# Mutating a minibinder against a TfoX N-terminal domain-containing protein

The target is a TfoX N-terminal domain-containing protein from the Terrabacteria group.

Target sequence: MDPEERFTSLVDEFAGLAGVTVPEQCTRRGFGSGALKVNGSIFAMLTGGRLVVKLPRTRVESLVGSGMGGRFEAGKGRPMKEWLTVTVDDDLTWLSLAREALEFVGSRRPAPR

Starting binder: MPPLSDRLELFRRDGYLYLTDDEGRETRLFKEPGSRARARRILERLRERVEREPDTEETRRRLQRIDQLMIMVEIAYEEYLEERRARQ

The predicted pose of the binder on its target:
Amino acid sequence: MDPEERFTSLVDEFAGLAGVTVPEQCTRRGFGSGALKVNGSIFAMLTGGRLVVKLPRTRVESLVGSGMGGRFEAGKGRPMKEWLTVTVDDDLTWLSLAREALEFVGSRRPAPR
Amino acid sequence: MPPLSDRLELFRRDGYLYLTDDEGRETRLFKEPGSRARARRILERLRERVEREPDTEETRRRLQRIDQLMIMVEIAYEEYLEERRARQ
Repeated sequence: MDPEERFTSLVDEFAGLAGVTVPEQCTRRGFGSGALKVNGSIFAMLTGGRLVVKLPRTRVESLVGSGMGGRFEAGKGRPMKEWLTVTVDDDLTWLSLAREALEFVGSRRPAPR
Repeated sequence: MPPLSDRLELFRRDGYLYLTDDEGRETRLFKEPGSRARARRILERLRERVEREPDTEETRRRLQRIDQLMIMVEIAYEEYLEERRARQ
């Protein structure tokens, strides 16, 4: 299954959950780019064919150490501490990590918007 | 126009995050008021121009890249706010 299809299926698992915003269907060209948000904050997205999730720093360190992913960079030069790029290409792993991310981000104060 | 995608990027220099637009112009993010809104506007205007080009694999990749950069700016802003709160 290609990564875009896997992410679309993942998004369906979160639709309708309290406080969760899924990417809307868009009439603009290039539709399909977007992020899952909870209470206005991004907790998961697809980039470069890989799932990226927001997790506690110690969890990211553990997952990187076990070979499950790498730290995400939102600009060359410095990896982010609470974002993981998942390197495992597996539906159940993506769902499990995205659920962890929802819990982590959903328990925090909403990002200003 | 070749080098457009090569110039569009986010990078960190001297402790600040920068967005380079399609003409190589740099916007320093978050310290100055309105810089986030300017970055989003730059990306949206570029997206509008690319949307008017023929629908090809190349233009689809460019649109996806622009959308990813918009999300990356949002993520970086959240991190910036968290860092500011931690310094209080």

All structures and binding effects described here are computed predictions rather than measurements.

## Step 1: S to E at position 5, R to Y at 36, I to L at 71

Binder S5 and R36 make no lasting contact, while I71, in helix 2, rests on target G34 and M45. If these mutations are applied, predicted binding stays about flat. L71 keeps target M45 and Y36 grazes target R113. Leucine probably fills much the same hydrophobic role as isoleucine. The starting binder remains the working design.

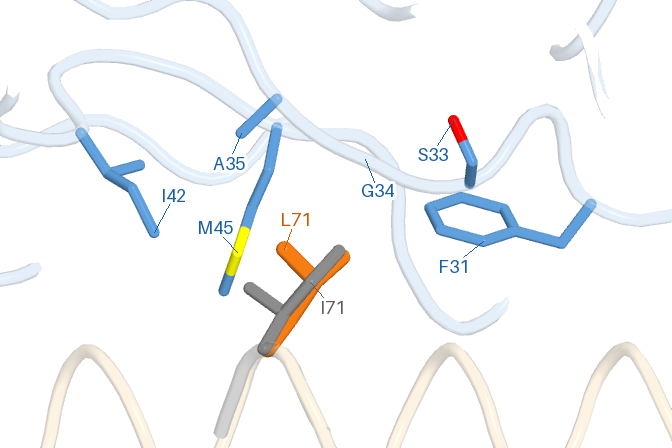
I to L at position 71 near target G34 and M45, with the old side chain gray, the new one orange and target residues blue. Dashes in these pictures mark polar contacts in a single prediction; the description keeps to bonds found in a majority of the models.

## Step 2: L to F at position 10, L to K at 17, E to R at 51

Binder L10 shares a backbone hydrogen bond with target K76, L17 brushes target A74, and E51 forms a salt bridge with target R28. Here the mutations lower predicted binding and are dropped. No reliable pose emerges. Placing arginine beside target R28 and R29 may cause repulsion, but no single mutation can be blamed.

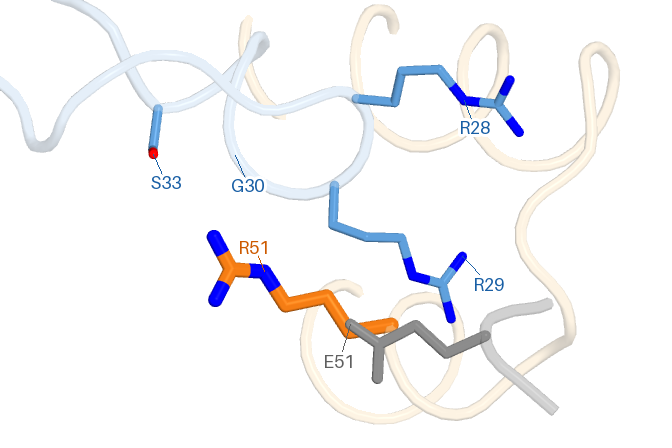
E to R at position 51, with target R28 and R29.

## Step 3: A to E at position 76

Binder A76, in helix 2, has no stable target partner. If the binder takes on glutamate, its engagement is expected to be preserved. E76 meets target A74 and pairs with target R78, but binder M72 leaves target F72, perhaps offsetting the gain. Alanine stays.

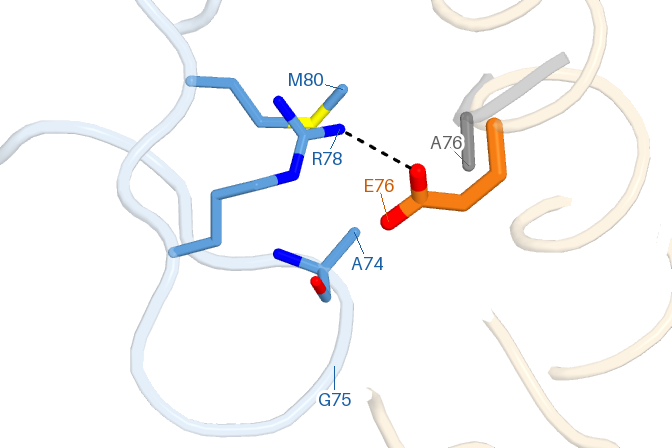
A to E at position 76, with target A74 and R78.

## Step 4: E to S at position 78

Binder E78, in helix 2, only skims target S41, I42 and W83. If serine is substituted, predicted binding goes down, so glutamate stays. The variant cannot be placed with confidence, and those faint contacts do not explain the loss.

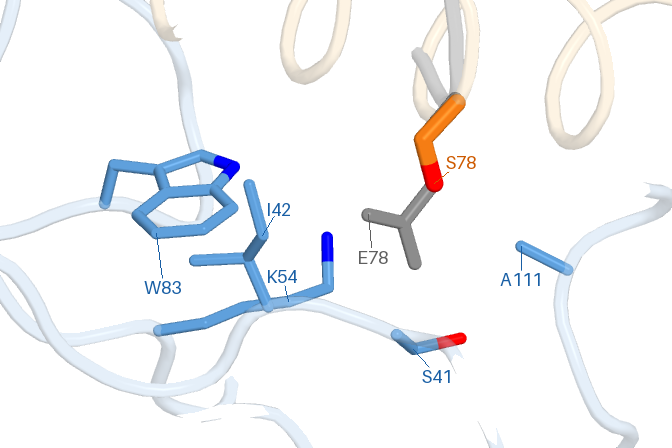
E to S at position 78, overlaid on the earlier pose near target S41, I42 and W83.

## Step 5: E to D at position 53, T to E at 56, Y to N at 77

In a binder loop, the E53 backbone hydrogen-bonds to target R29, which T56 brushes. Binder Y77 grazes target R113. Here the mutations reduce predicted binding and are discarded. Without a dependable pose, the cause remains unclear.

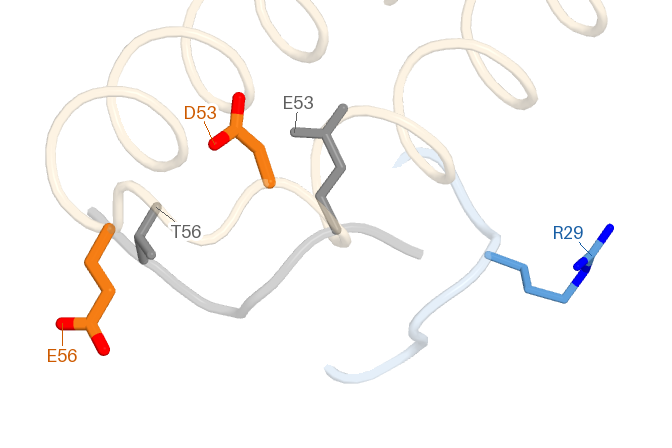
E to D at position 53 and T to E at 56, with target R29.

## Step 6: R to H at position 12, Q to E at 64, I to L at 75

Binder R12 lies against the like-charged target R78, Q64 hydrogen-bonds to target E4, and I75 contacts target M45, M80 and W83. With these mutations, modelled engagement is roughly preserved, and the working design stands.

H12 contacts target G75 and R78 and forms a backbone hydrogen bond with target K76. L75 sits among target I42, M45, F72 and W83. E64 brings negative charge near target E4, possibly cancelling a benefit elsewhere.

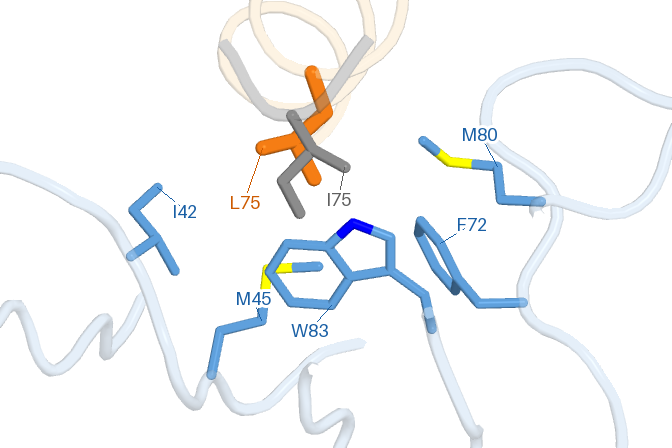
I to L at position 75, with target I42, M45, F72 and W83.

## Step 7: R to Y at position 12

Binder R12, in strand 1, holds its positive charge next to target R78. If tyrosine is introduced, predicted binding goes up sharply, and this becomes the working design.

Y12 lies against target G75 and R78 and bonds backbone to backbone with target K76. Elsewhere, binder E74 gains contact with target I42. Relief of repulsion may help, but histidine made the same contacts without an overall gain, albeit alongside other mutations. Tyrosine's larger ring plausibly covers this loop better, since glycine leaves the backbone accessible.

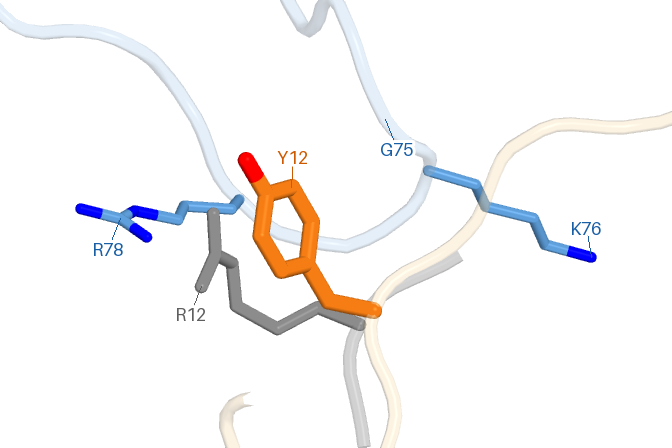
R to Y at position 12, with target G75, K76 and R78.

## Step 8: Y to V at position 12

Binder Y12 covers target G75 and R78. Here valine greatly lowers predicted binding, so tyrosine stays. V12 keeps the backbone bond and touches target G77 and R78, but misses G75. Removing the positive charge thus seems insufficient without a broad side chain.

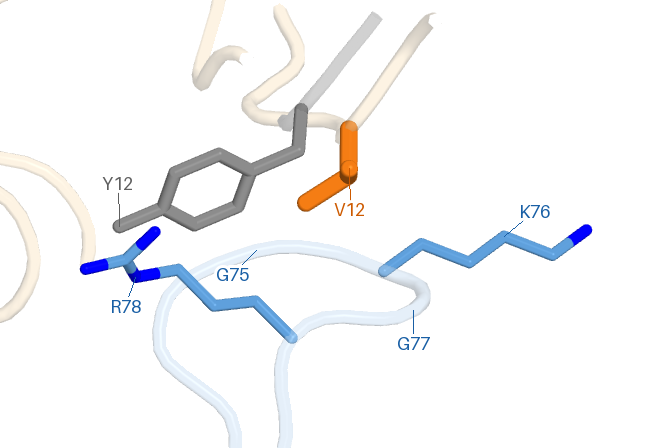
Y to V at position 12, with target G75 through R78.

## Step 9: E to Y at position 51

In the current model, binder E51 in helix 1 merely brushes target T27. If the binder takes on tyrosine, predicted engagement is maintained. Y51 leans on target R29 and hydrogen-bonds to its partner through a backbone contact, apparently adding little on this loop. The mutation is not kept.

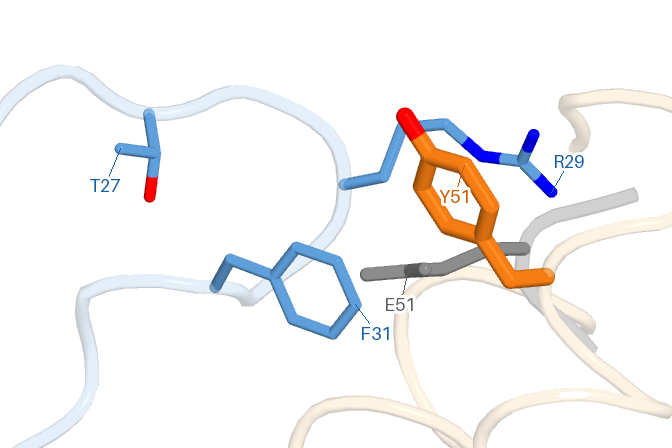
E to Y at position 51, with target T27, R29 and F31.

## Step 10: E to I at position 78, E to R at 82, R to E at 85

Binder E78 skims the target around S41, binder E82 forms salt bridges with target K54 and R108, and binder R85 has no lasting contact. If these mutations are applied, predicted binding falls steeply, and they are rejected.

I78 meets target A111 and E85 grazes target P112. R82 loses both bridges and faces the like-charged target R108, a likely cause, though it is not tested alone.

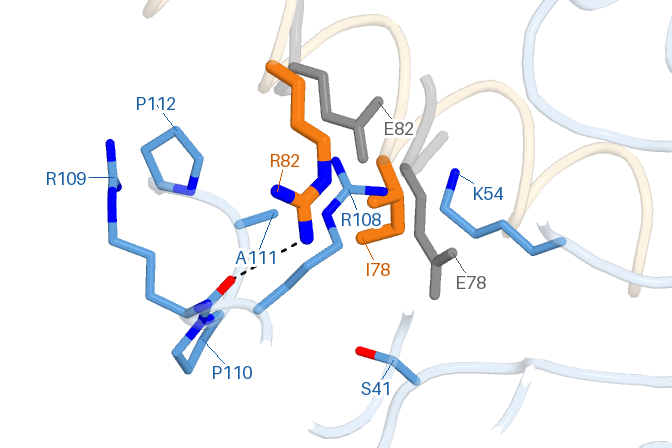
E to R at position 82 and E to I at 78, with target K54, R108 and A111.

## Step 11: R to Y at position 36, Q to E at 68, I to A at 75

Binder R36 has no regular partner, Q68 hydrogen-bonds to target T47, and I75 contacts target M45, M80 and W83. Here the mutations raise predicted binding, and all three enter the working design.

Y36 grazes target R113, E68 rests on target T47 without the hydrogen bond, and A75 retains target M45 and W83. Binder L10 trades its bond to target K76 for contact with target A74, while binder Y77 and E78 settle against target R113 and S41. A smaller residue at 75 may let the helix seat differently, but credit belongs to the set.

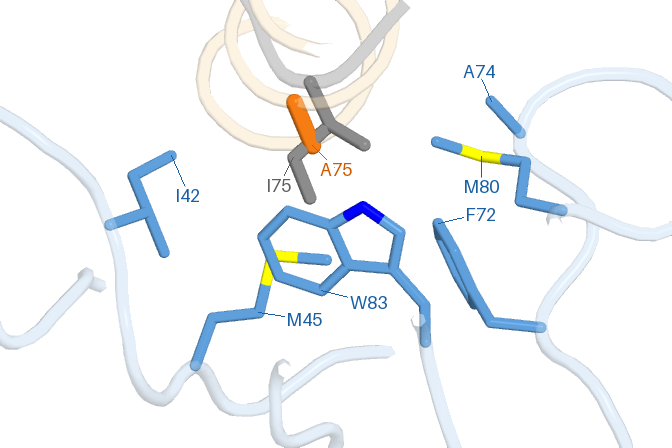
I to A at position 75, with target M45, M80 and W83.

## Step 12: Q to R at position 64

Binder Q64, in helix 2, hydrogen-bonds to target E4. If the binder takes on arginine, engagement is expected to hold steady. R64 forms a salt bridge with E4, perhaps worth no more in water than the bond it replaces. Glutamine stays.

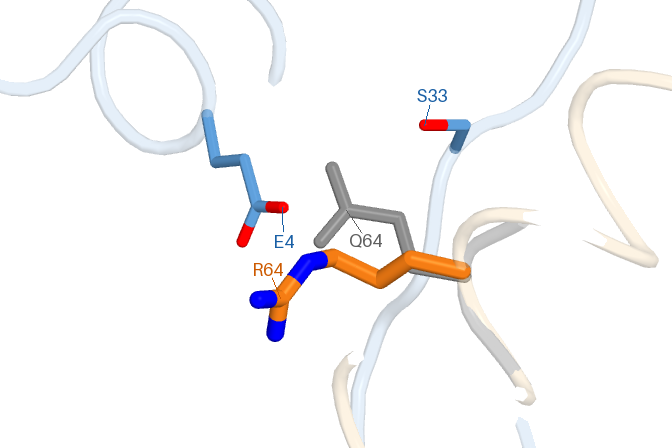
Q to R at position 64, with target E4 and S33.

## Step 13: Y to Q at position 12

Binder Y12 still rests on target G75 and R78. If glutamine replaces it, predicted binding goes down, so tyrosine is retained. Q12 touches target R78 and makes the backbone bond with target K76, but loses G75. This again suggests that the ring's coverage matters more than that bond.

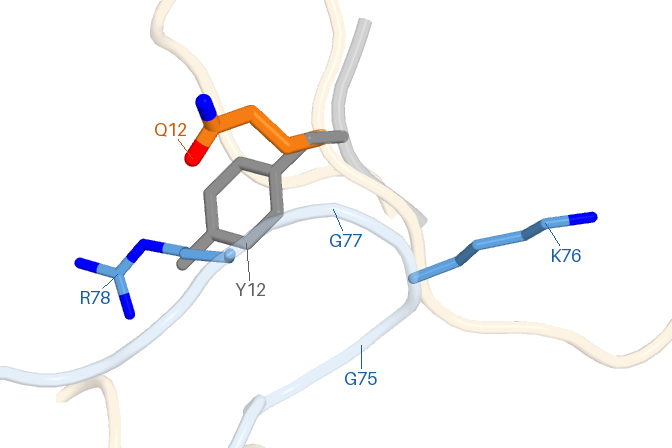
Y to Q at position 12, with target G75 through R78.

## Step 14: T to W at position 59, E to Y at 79, E to V at 82

Along binder helix 2, T59 brushes target R29, E79 contacts target M80, and E82 bridges target K54 and R108. Here the mutations sharply lower predicted binding and are dropped.

The pose changes, with W59 on target Q25 and R29, Y79 on target R78, and V82 unpartnered. As in step 10, the lost salt bridges are a plausible but unproven cause.

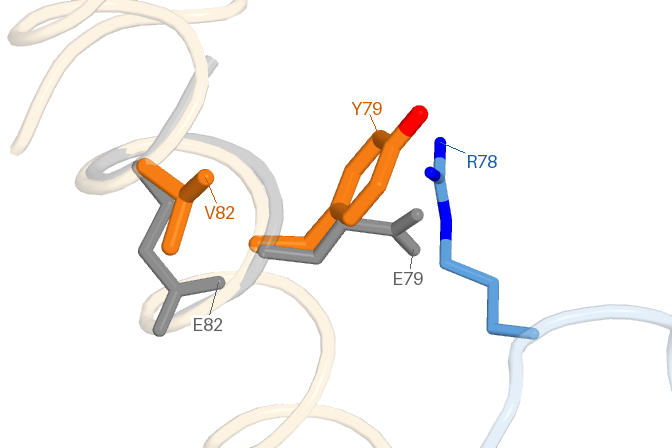
E to V at position 82 and E to Y at 79 near target R78, with the old binder overlaid on the new pose.

## Step 15: E to Q at position 51, L to I at 63, E to R at 79

Binder E51 pairs with target R28, L63 contacts target R29, and E79 lies on target M80. If the binder takes on these mutations, modelled engagement is severely impaired, so none is kept.

In an altered pose, Q51 hydrogen-bonds to target E24, while I63 and R79 lack stable contacts. Position 51 tolerated losing its charge in step 9, so the other two mutations seem likelier causes.

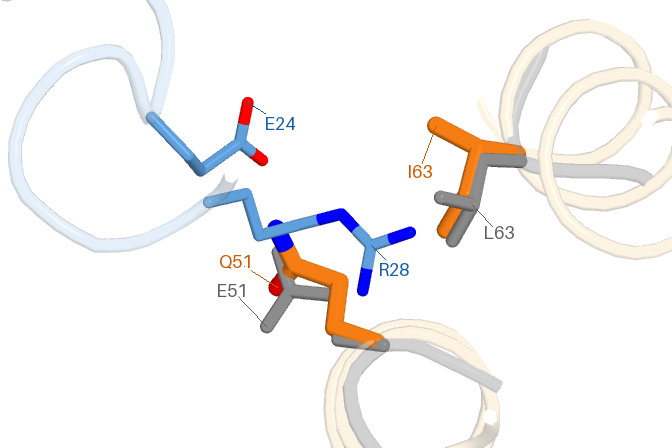
E to Q at position 51 and L to I at 63 near target E24 and R28, with the old binder overlaid on the new pose.

## Step 16: E to L at position 53

Binder loop residue E53 hydrogen-bonds through its backbone to target R29. If leucine is substituted, predicted binding stays about flat. L53 has no lasting contact, suggesting that the bond is dispensable. The working design is unchanged.

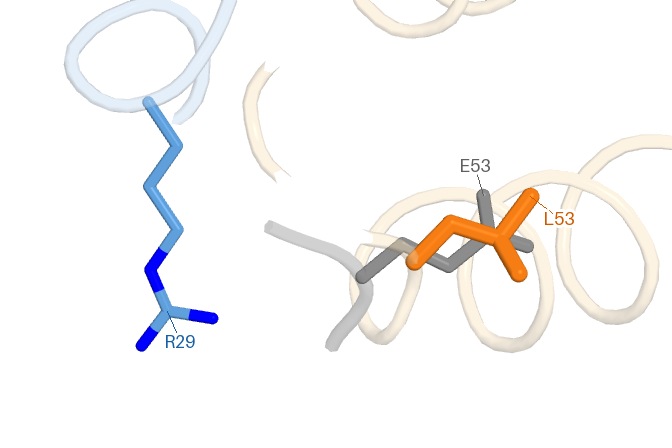
E to L at position 53, with target R29.

## Step 17: L to R at position 10

Binder L10, in strand 1, rests on target A74. Here arginine greatly lowers predicted binding and is rejected. The pose shifts and R10 finds no stable partner. Lost hydrophobic contact and added positive charge near target K76 and R78 may both contribute.

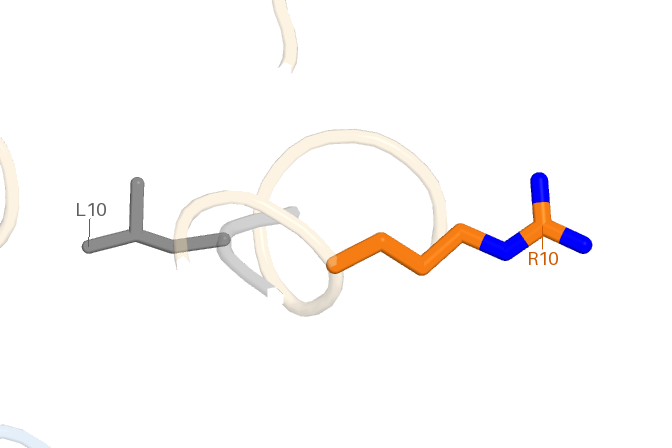
L to R at position 10, with the old binder overlaid on the new pose and no target residue near enough to draw.

## The resulting design

The best design comes from step 11 and is predicted to bind far better than the start, with a confidently modelled interface. It carries R to Y at positions 12 and 36, Q to E at 68, and I to A at 75.

Final binder: MPPLSDRLELFYRDGYLYLTDDEGRETRLFKEPGSYARARRILERLRERVEREPDTEETRRRLQRIDELMIMVEAAYEEYLEERRARQ

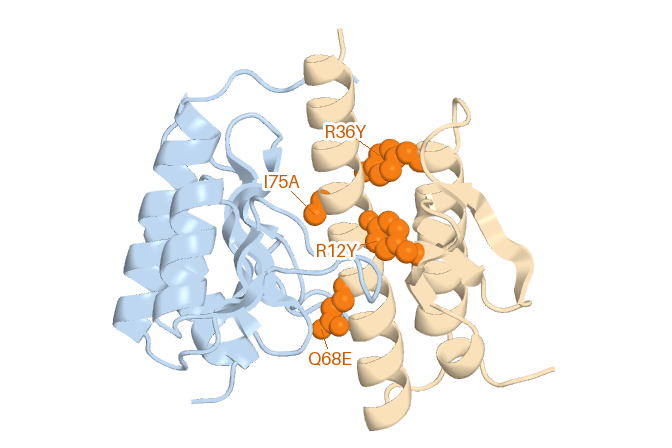
The final complex, with the target pale blue, the binder pale orange and the mutated side chains as orange spheres.

## What this target wants

The predictions most clearly favor tyrosine at binder position 12, against target G75 and R78, with leucine retained at 10 beside target A74. Along helix 2, they favor nonpolar residues at 71 and 75 facing the target's M45 and W83 patch; alanine at 75 is supported only together with Y36 and E68. They also favor glutamate at 78 and, on evidence from combined mutations, at 79 and 82, the last pairing with target K54 and R108.

The predictions argue against positive charge at binder positions 10 and 12, and more tentatively at 51, 79 and 82, on this arginine- and lysine-rich surface. Valine and glutamine are poor substitutes for Y12, and extra salt bridges from positions 64 or 76 bring no predicted gain.